Client: The target is a DNA-directed DNA polymerase from Actinomycetota bacterium.

Target sequence: MEDRFKSRRRRVLFDQFDRICLDLTGFYRDVLAVQVGSDAELINSELRPQIEKLAAIGTVTDTIGRIDAIKQARDQLYANVTPLLVFESLFVGLRDARLLVAG

Starting nanobody: QVKLEESGGGLVQAGGSLRLSCAASGRDSRIFAAGWFRQTPGKERELVAAILADSGATHYADSVKGRFTISRDNAKSTVYLQMNSLKPEDTAVYYCAALIERLLQLYWGPGTQVTVSS

Computed backbone of the complex, before any changes:
């Protein structure tokens, strides 16, 4: 009984974290598009002011690094690393990008 | 599901040229953005060039501006790096990276060695 409960809860948490990773990648994909000078339609058009602000203060390298960090987080989820540890590691990776060091 | 394969690496004399190719294959392998990175032993992987597939807009590292040109062929899901006026310090393993449009996932190729001799 508890094993089935744990298996279902783990799947629900996995799906939630995976969706968060996809949403974050979409956000940084929008930042990248603005940074390189594309007129591409933004996935998150409602967040355009925030996207343009981040694009102006970061670098293309920083943005690609963040997209790669999200991929590493997804890889850790598929390798059954504890979701809390994956989330913590992702935050460290996103924070260490030069864009976020002002705080 | 998506695979990136680099080709075109090798040994070349200083002042020479090489052209690298990176082909994305698999279902739904349309590239949104791609780039070339390089890495030497003991150093972090560094960005060389990036391109947005739709607009063709490009970005280059300062160390390669004027010598390297990134381009793409969207029909073939392929990205190219033309490397001219090669120097010994360009010696590295070159990696292709691509963000696939529908998957919203960054993929890396296995890398190709470029060696520039004096």
């Amino acid at each position: 009984m508890e094993d089935r409960f744990k298996s279902r809860r783990r799947r629900v948490l996995f799906d939630q974290f995976d969706r968060i990773c996809l949403d974050l990648t979409g956000f940084y994909r929008d930042v990248l598009a603005v940074q390189v000078g594309s007129d591409a339609e933004l996935i998150n058009s409602e967040l355009r002011p925030q996207i343009e602000k981040l694009a102006a203060i970061g670098t293309v390298t920083d943005t690609i690094g963040r997209i790669d960090a999200i991929k590493q987080a997804r890889d850790q989820l598929y390798a059954n690393v504890t979701p809390l540890l994956v989330f913590e590691s992702l935050f460290v990776g996103l924070r260490d990008a030069r864009l976020l060091v002002a705080g | 599901q998506v695979k990136l394969e680099e080709s075109g690496g090798g040994l070349v004399q200083a002042g020479g040229s090489l052209r690298l190719s990176c082909a994305a294959s698999g279902r739904d392998s349309r590239i949104f953005a791609a780039g070339w990175f390089r890495q030497t032993p003991g150093k972090e992987r560094e960005l060389v060039a990036a391109i947005l597939a739709d607009s063709g807009a490009t970005h280059y590292a300062d160390s390669v501006k004027g010598r390297f040109t990134i381009s793409r062929d969207n029909a073939k899901s392929t990205v190219y790096l033309q490397m001219n006026s090669l120097k010994p310090e360009d010696t590295a393993v070159y990696y292709c990276a691509a963000l696939i449009e529908r998957l919203l996932q960054l993929y890396w190729g296995p890398g190709t060695q470029v060696t520039v001799s004096s």

Consultant: Every structure and binding outcome discussed here comes from computational prediction, not measurement.

Client: Numbering each chain sequentially, what does A57L+L99N do to the nanobody?

Consultant: The predicted effect is negative. Originally, A57 in CDR2 rests on target V36, and L99 in CDR3 lies against target R29 and I67. The variant docks differently, with L57 on target L24 and F27, and N99 just grazing target V92 and R95. The starting sequence remains the working design.

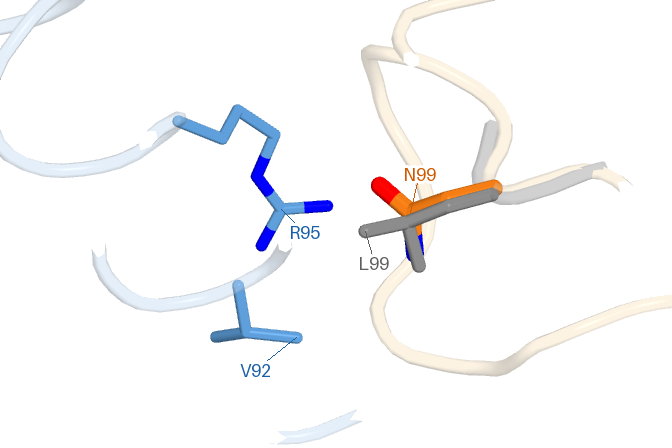
L99N near target V92 and R95, with the old binder laid onto the new pose (old side chain gray, new orange, target residues blue). These views use one predicted model apiece and draw its polar contacts as dashes; the text goes by what most predictions agree on, which may be fewer bonds.

Client: What about F32H+L52S+H59I+L103F?

Consultant: The calculation strongly disfavors it. In the working design, F32 in CDR1 meets target R29, while in CDR2, L52 covers target A33, V36 and S38, and H59 meets target V60. L103 in CDR3 only brushes target L22. The variant has no reliable placement, perhaps partly because serine gives up leucine's nonpolar surface.

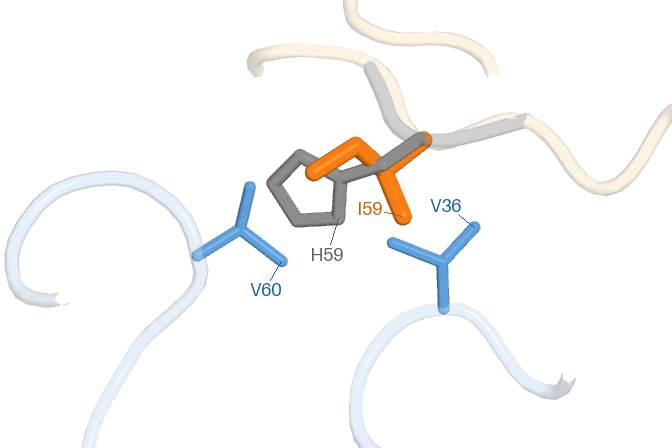
H59I with target V36 and V60, the variant laid onto the earlier pose.

Client: And L52M+S55Q+T58S+L106K?

Consultant: Its predicted effect is strongly negative. S55 and T58 hardly reach the target, but L106 in CDR3 sits against target I67 and D68. Lysine might pair with the aspartate, yet burying its charge beside isoleucine could be costly. No dependable pose emerges to settle this.

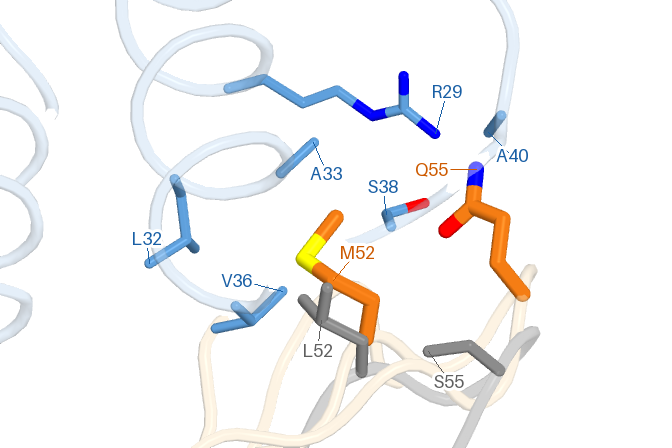
L52M+S55Q with target R29, A33, V36 and S38.

Client: How does F32I+L103W fare?

Consultant: It is disfavored. I32 scarcely reaches target R29, where phenylalanine offers a flat face, and W103 only skims target L22 and R74. Binder S55 gains a hydrogen bond to target S38, but in CDR3, L99 loses target I67 and L104 loses target G26. The lost packing may outweigh the gains in CDR2.

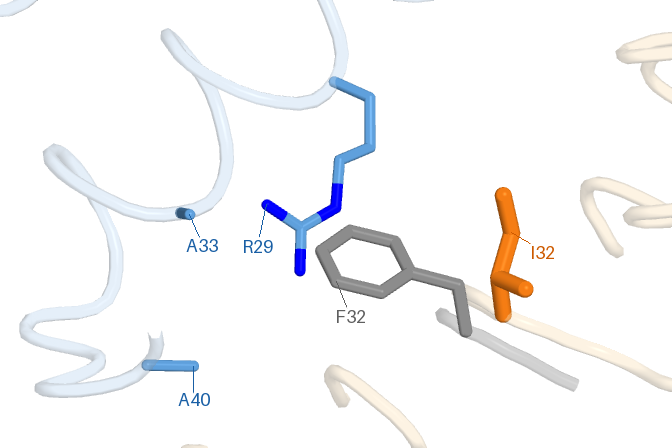
F32I with target R29, A33 and A40.

Client: What happens with L52F+T58R+H59S+L99H?

Consultant: The calculation gives a large negative effect. These mutations replace side chains that cover target V36, V60 and I67, and the binder no longer docks convincingly. Polar serine and histidine may suit their nonpolar neighbors poorly, but no single mutation can be blamed.

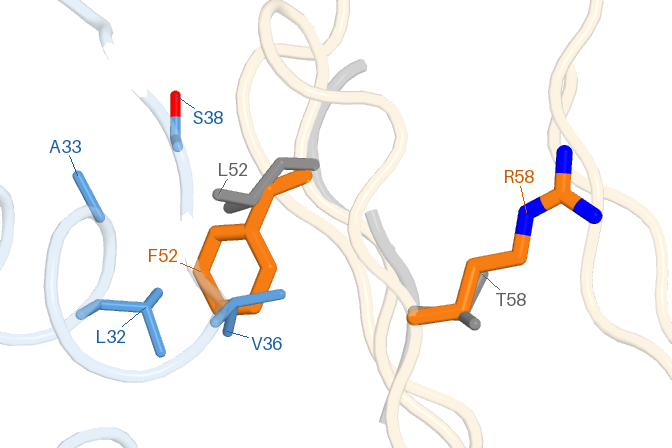
L52F+T58R with target L32, A33, V36 and S38, the variant laid onto the earlier pose.

Client: And the aromatic pair F32W+L52Y?

Consultant: That is strongly disfavored. Both side chains grow, one beside target R29 and the other beside target A33 and V36. Crowding against that helix is plausible, though the new pose is too uncertain to show it.

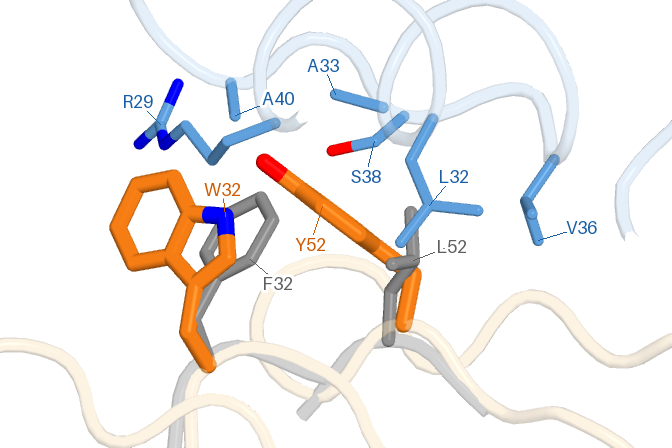
F32W+L52Y with target R29, A33 and V36, the variant laid onto the earlier pose.

Client: What does F32Y+A57G do?

Consultant: The predicted effect is large and negative. Tyrosine adds a hydroxyl to the ring on target R29, while glycine removes the methyl on target V36 and may loosen CDR2. With no trustworthy pose, the contacts cannot explain so large a change.

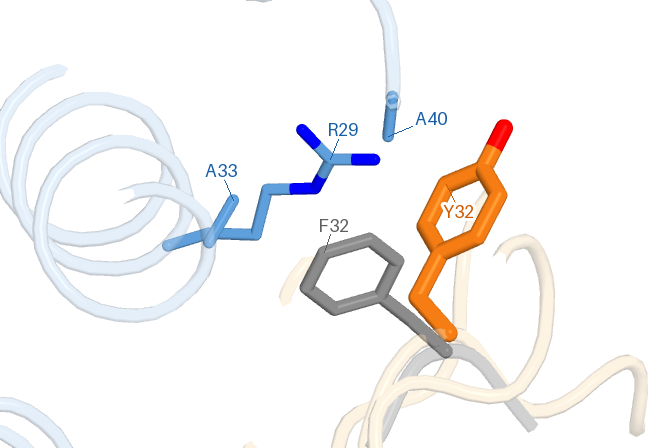
F32Y with target R29, A33 and A40.

Client: How about L52G+T58V+Q105G+L106F?

Consultant: The calculation heavily disfavors it. The glycines remove the side chain covering target A33 and V36 and the CDR3 amide that hydrogen-bonds to target R74. Phenylalanine also adds bulk where L106 meets target I67. Any of these could account for the lack of a settled pose.

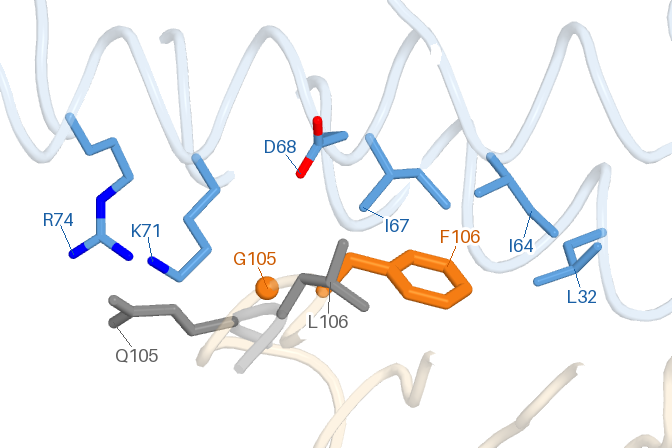
Q105G+L106F with target I64, I67, D68, K71 and R74.

Client: What about F32Y+S55T+L99Y+L104M?

Consultant: It has a strongly negative predicted effect. In the working design, L99 spans target R29 and I67, and L104 lies on target T25, G26 and I43. A broad tyrosine or flexible methionine might fit those sites less well, but the variant's contacts are unresolved.

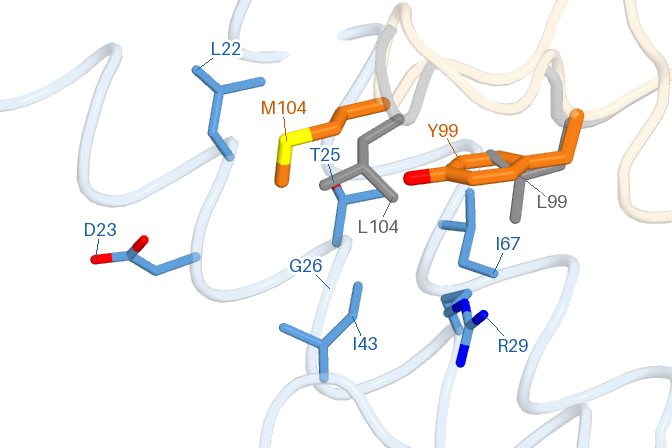
L99Y+L104M with target T25, G26, R29, I43 and I67, the variant laid onto the earlier pose.

Client: And F32K+A50V+L104K+L106W?

Consultant: This variant is strongly disfavored. The pose shifts, taking framework-adjacent position 50 from the edge of target V60, and position 106 from target I67 and D68, onto target F87 and F91. W106 also hydrogen-bonds to the backbone of target E88. Both lysines land against target R95, where K104 brings like charges close, probably at a cost.

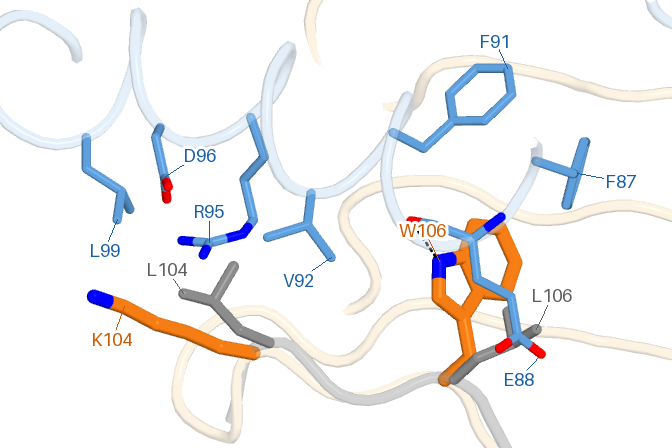
L104K+L106W with target F87, E88, F91 and R95, the old binder laid onto the new pose.

Client: What comes of S55D+T58I+L103N+L104H?

Consultant: The predicted effect is strongly negative. S55, T58 and L103 are peripheral, so L104 on target T25, G26 and I43 is the main contact altered. The variant cannot be placed with confidence, leaving the cause open.

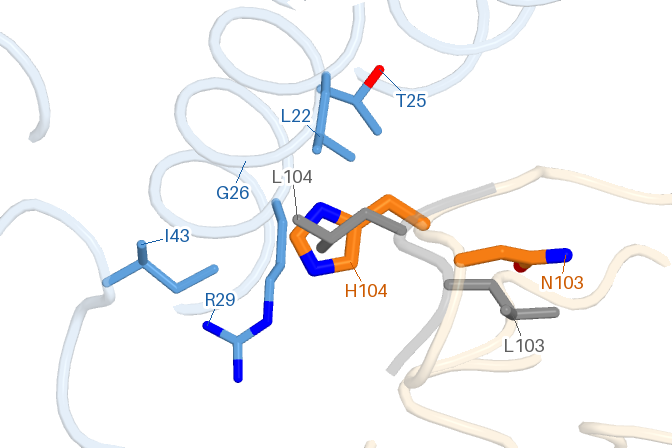
L103N+L104H with target L22, T25, G26, R29 and I43.

Client: How does L52Y+S55T+A57V+L104I compare?

Consultant: It is heavily disfavored by the calculation. L52 and A57 both lean on target V36, so enlarging them together may crowd it, while isoleucine reshapes the contact with target T25. That remains an inference, since no clear binding mode appears.

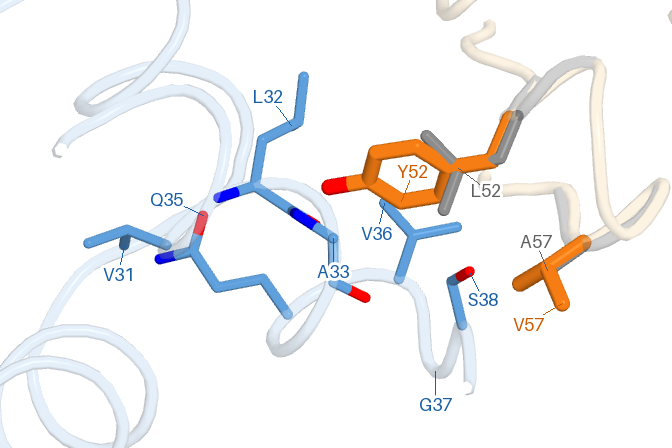
L52Y+A57V with target A33, V36 and S38, the variant laid onto the earlier pose.

Client: What about A33M+L52I+S55F+H59Y?

Consultant: The calculation disfavors it. Binder A33 in CDR1 originally just reaches target L32. The variant sits differently: M33 meets target F91, I52 meets target L24 instead of the V36 patch, and Y59 meets target I20 instead of V60. F55 makes only glancing contact. The added nonpolar surface may encourage a competing pose.

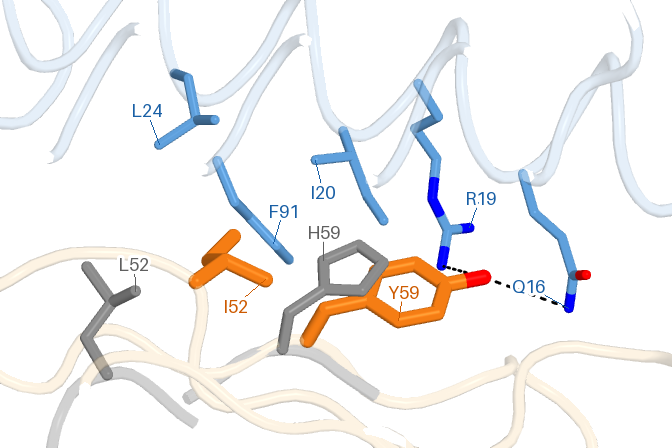
L52I+H59Y with target I20, L24 and F91, the old binder laid onto the new pose.

Client: And F32Y+A33F?

Consultant: The predicted effect is positive, and this becomes the working design. Y32 keeps a ring on target R29, while F33 reaches into the nonpolar patch of target L32, V36, V60 and I64, which alanine leaves mostly untouched. Binder L106 also gains target I64. In exchange, A57 eases off target V36, L104 leaves target G26, and Q105 loses its hydrogen bond to target R74. Filling the patch plausibly pays for those losses, although neither mutation is tested alone.

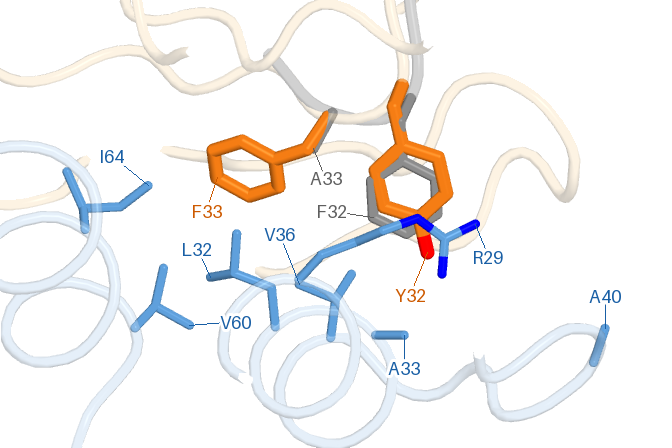
F32Y+A33F with target R29, L32, V36, V60 and I64.

Client: On that background, what does F33L+L104Q do?

Consultant: It is strongly disfavored. L33 keeps target L32 and I64 but falls short of V36 and V60, and binder L106 loses target I67. Q104 stays on target T25 and adds a hydrogen bond to target R29, while Q105 gains target K71. Those gains may not repay an underfilled patch, though the mutations' effects cannot be separated. The working design keeps F33 and L104.

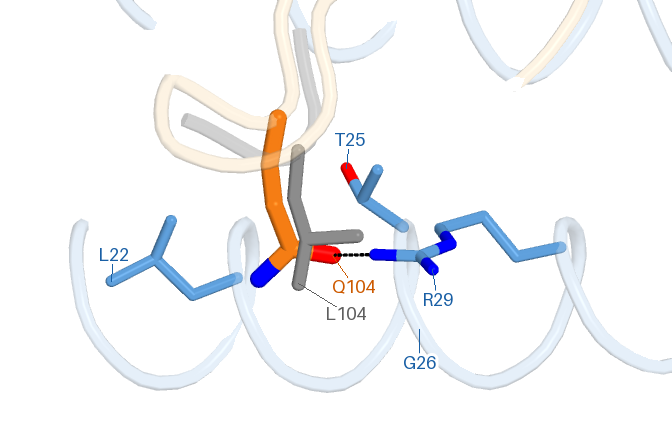
L104Q with target L22, T25, G26 and R29.

Client: How about A57S+L103S+L104N+Q105E?

Consultant: The calculation favors it, so these mutations join the working design. N104 trades leucine's packing on target T25 for a hydrogen bond to target R29. E105 forms a salt bridge with target R74, which glutamine only grazes, and the unchanged binder E101 gains a salt bridge and a backbone hydrogen bond with target R29. S57 stays peripheral, and S103 has no lasting contact. Better pairing with the arginines is a likely reason, but the credit belongs to the whole set.

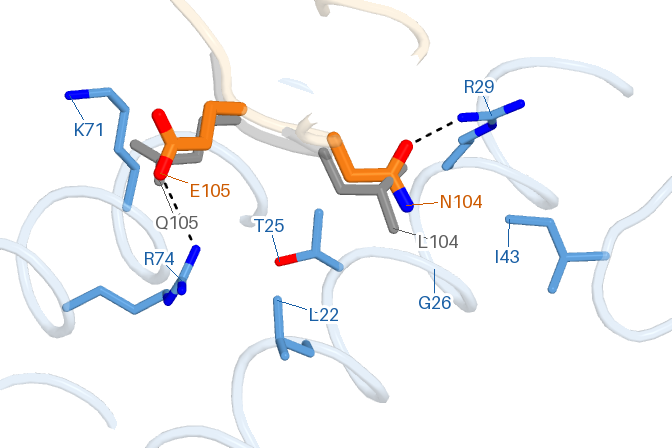
L104N+Q105E with target T25, R29, K71 and R74.

Client: Which design is best overall?

Consultant: The one carrying F32Y+A33F+A57S+L103S+L104N+Q105E. It is favored over the start, with moderate confidence in its predicted interface.

Final sequence: QVKLEESGGGLVQAGGSLRLSCAASGRDSRIYFAGWFRQTPGKERELVAAILADSGSTHYADSVKGRFTISRDNAKSTVYLQMNSLKPEDTAVYYCAALIERSNELYWGPGTQVTVSS

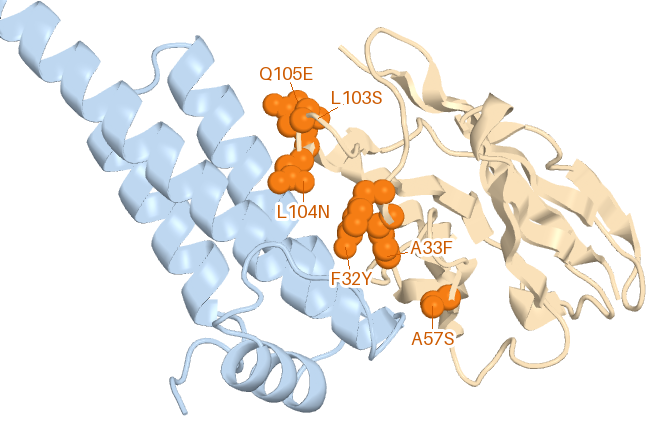
The final complex, with the target pale blue, the binder pale orange and side chains that differ from the start as orange spheres.

Client: What does this target want from a binder?

Consultant: The predictions favor a nonpolar core with polar partners for the flanking arginines. At the center, a large aromatic side chain, binder F33, covers target L32, V36, V60 and I64. Around it, L52 lies on target A33 and V36, H59 on target V36 and V60, and L106 on target I64, I67 and D68. The framework contributes too: F37 and W108 meet target I64, L47 meets target V60, and W108 hydrogen-bonds to target D68.

For target R29, the favored arrangement combines packing from binder Y32 and L99 with an acid at 101 and an amide at 104. An acid at binder 105 suits target R74, while binder Y107 rests on target K71.

The predictions argue against shrinking binder F33, replacing the leucines at 52, 99 and 106, or placing lysines on this face. Every variant combines mutations, so these preferences for individual positions remain inferences.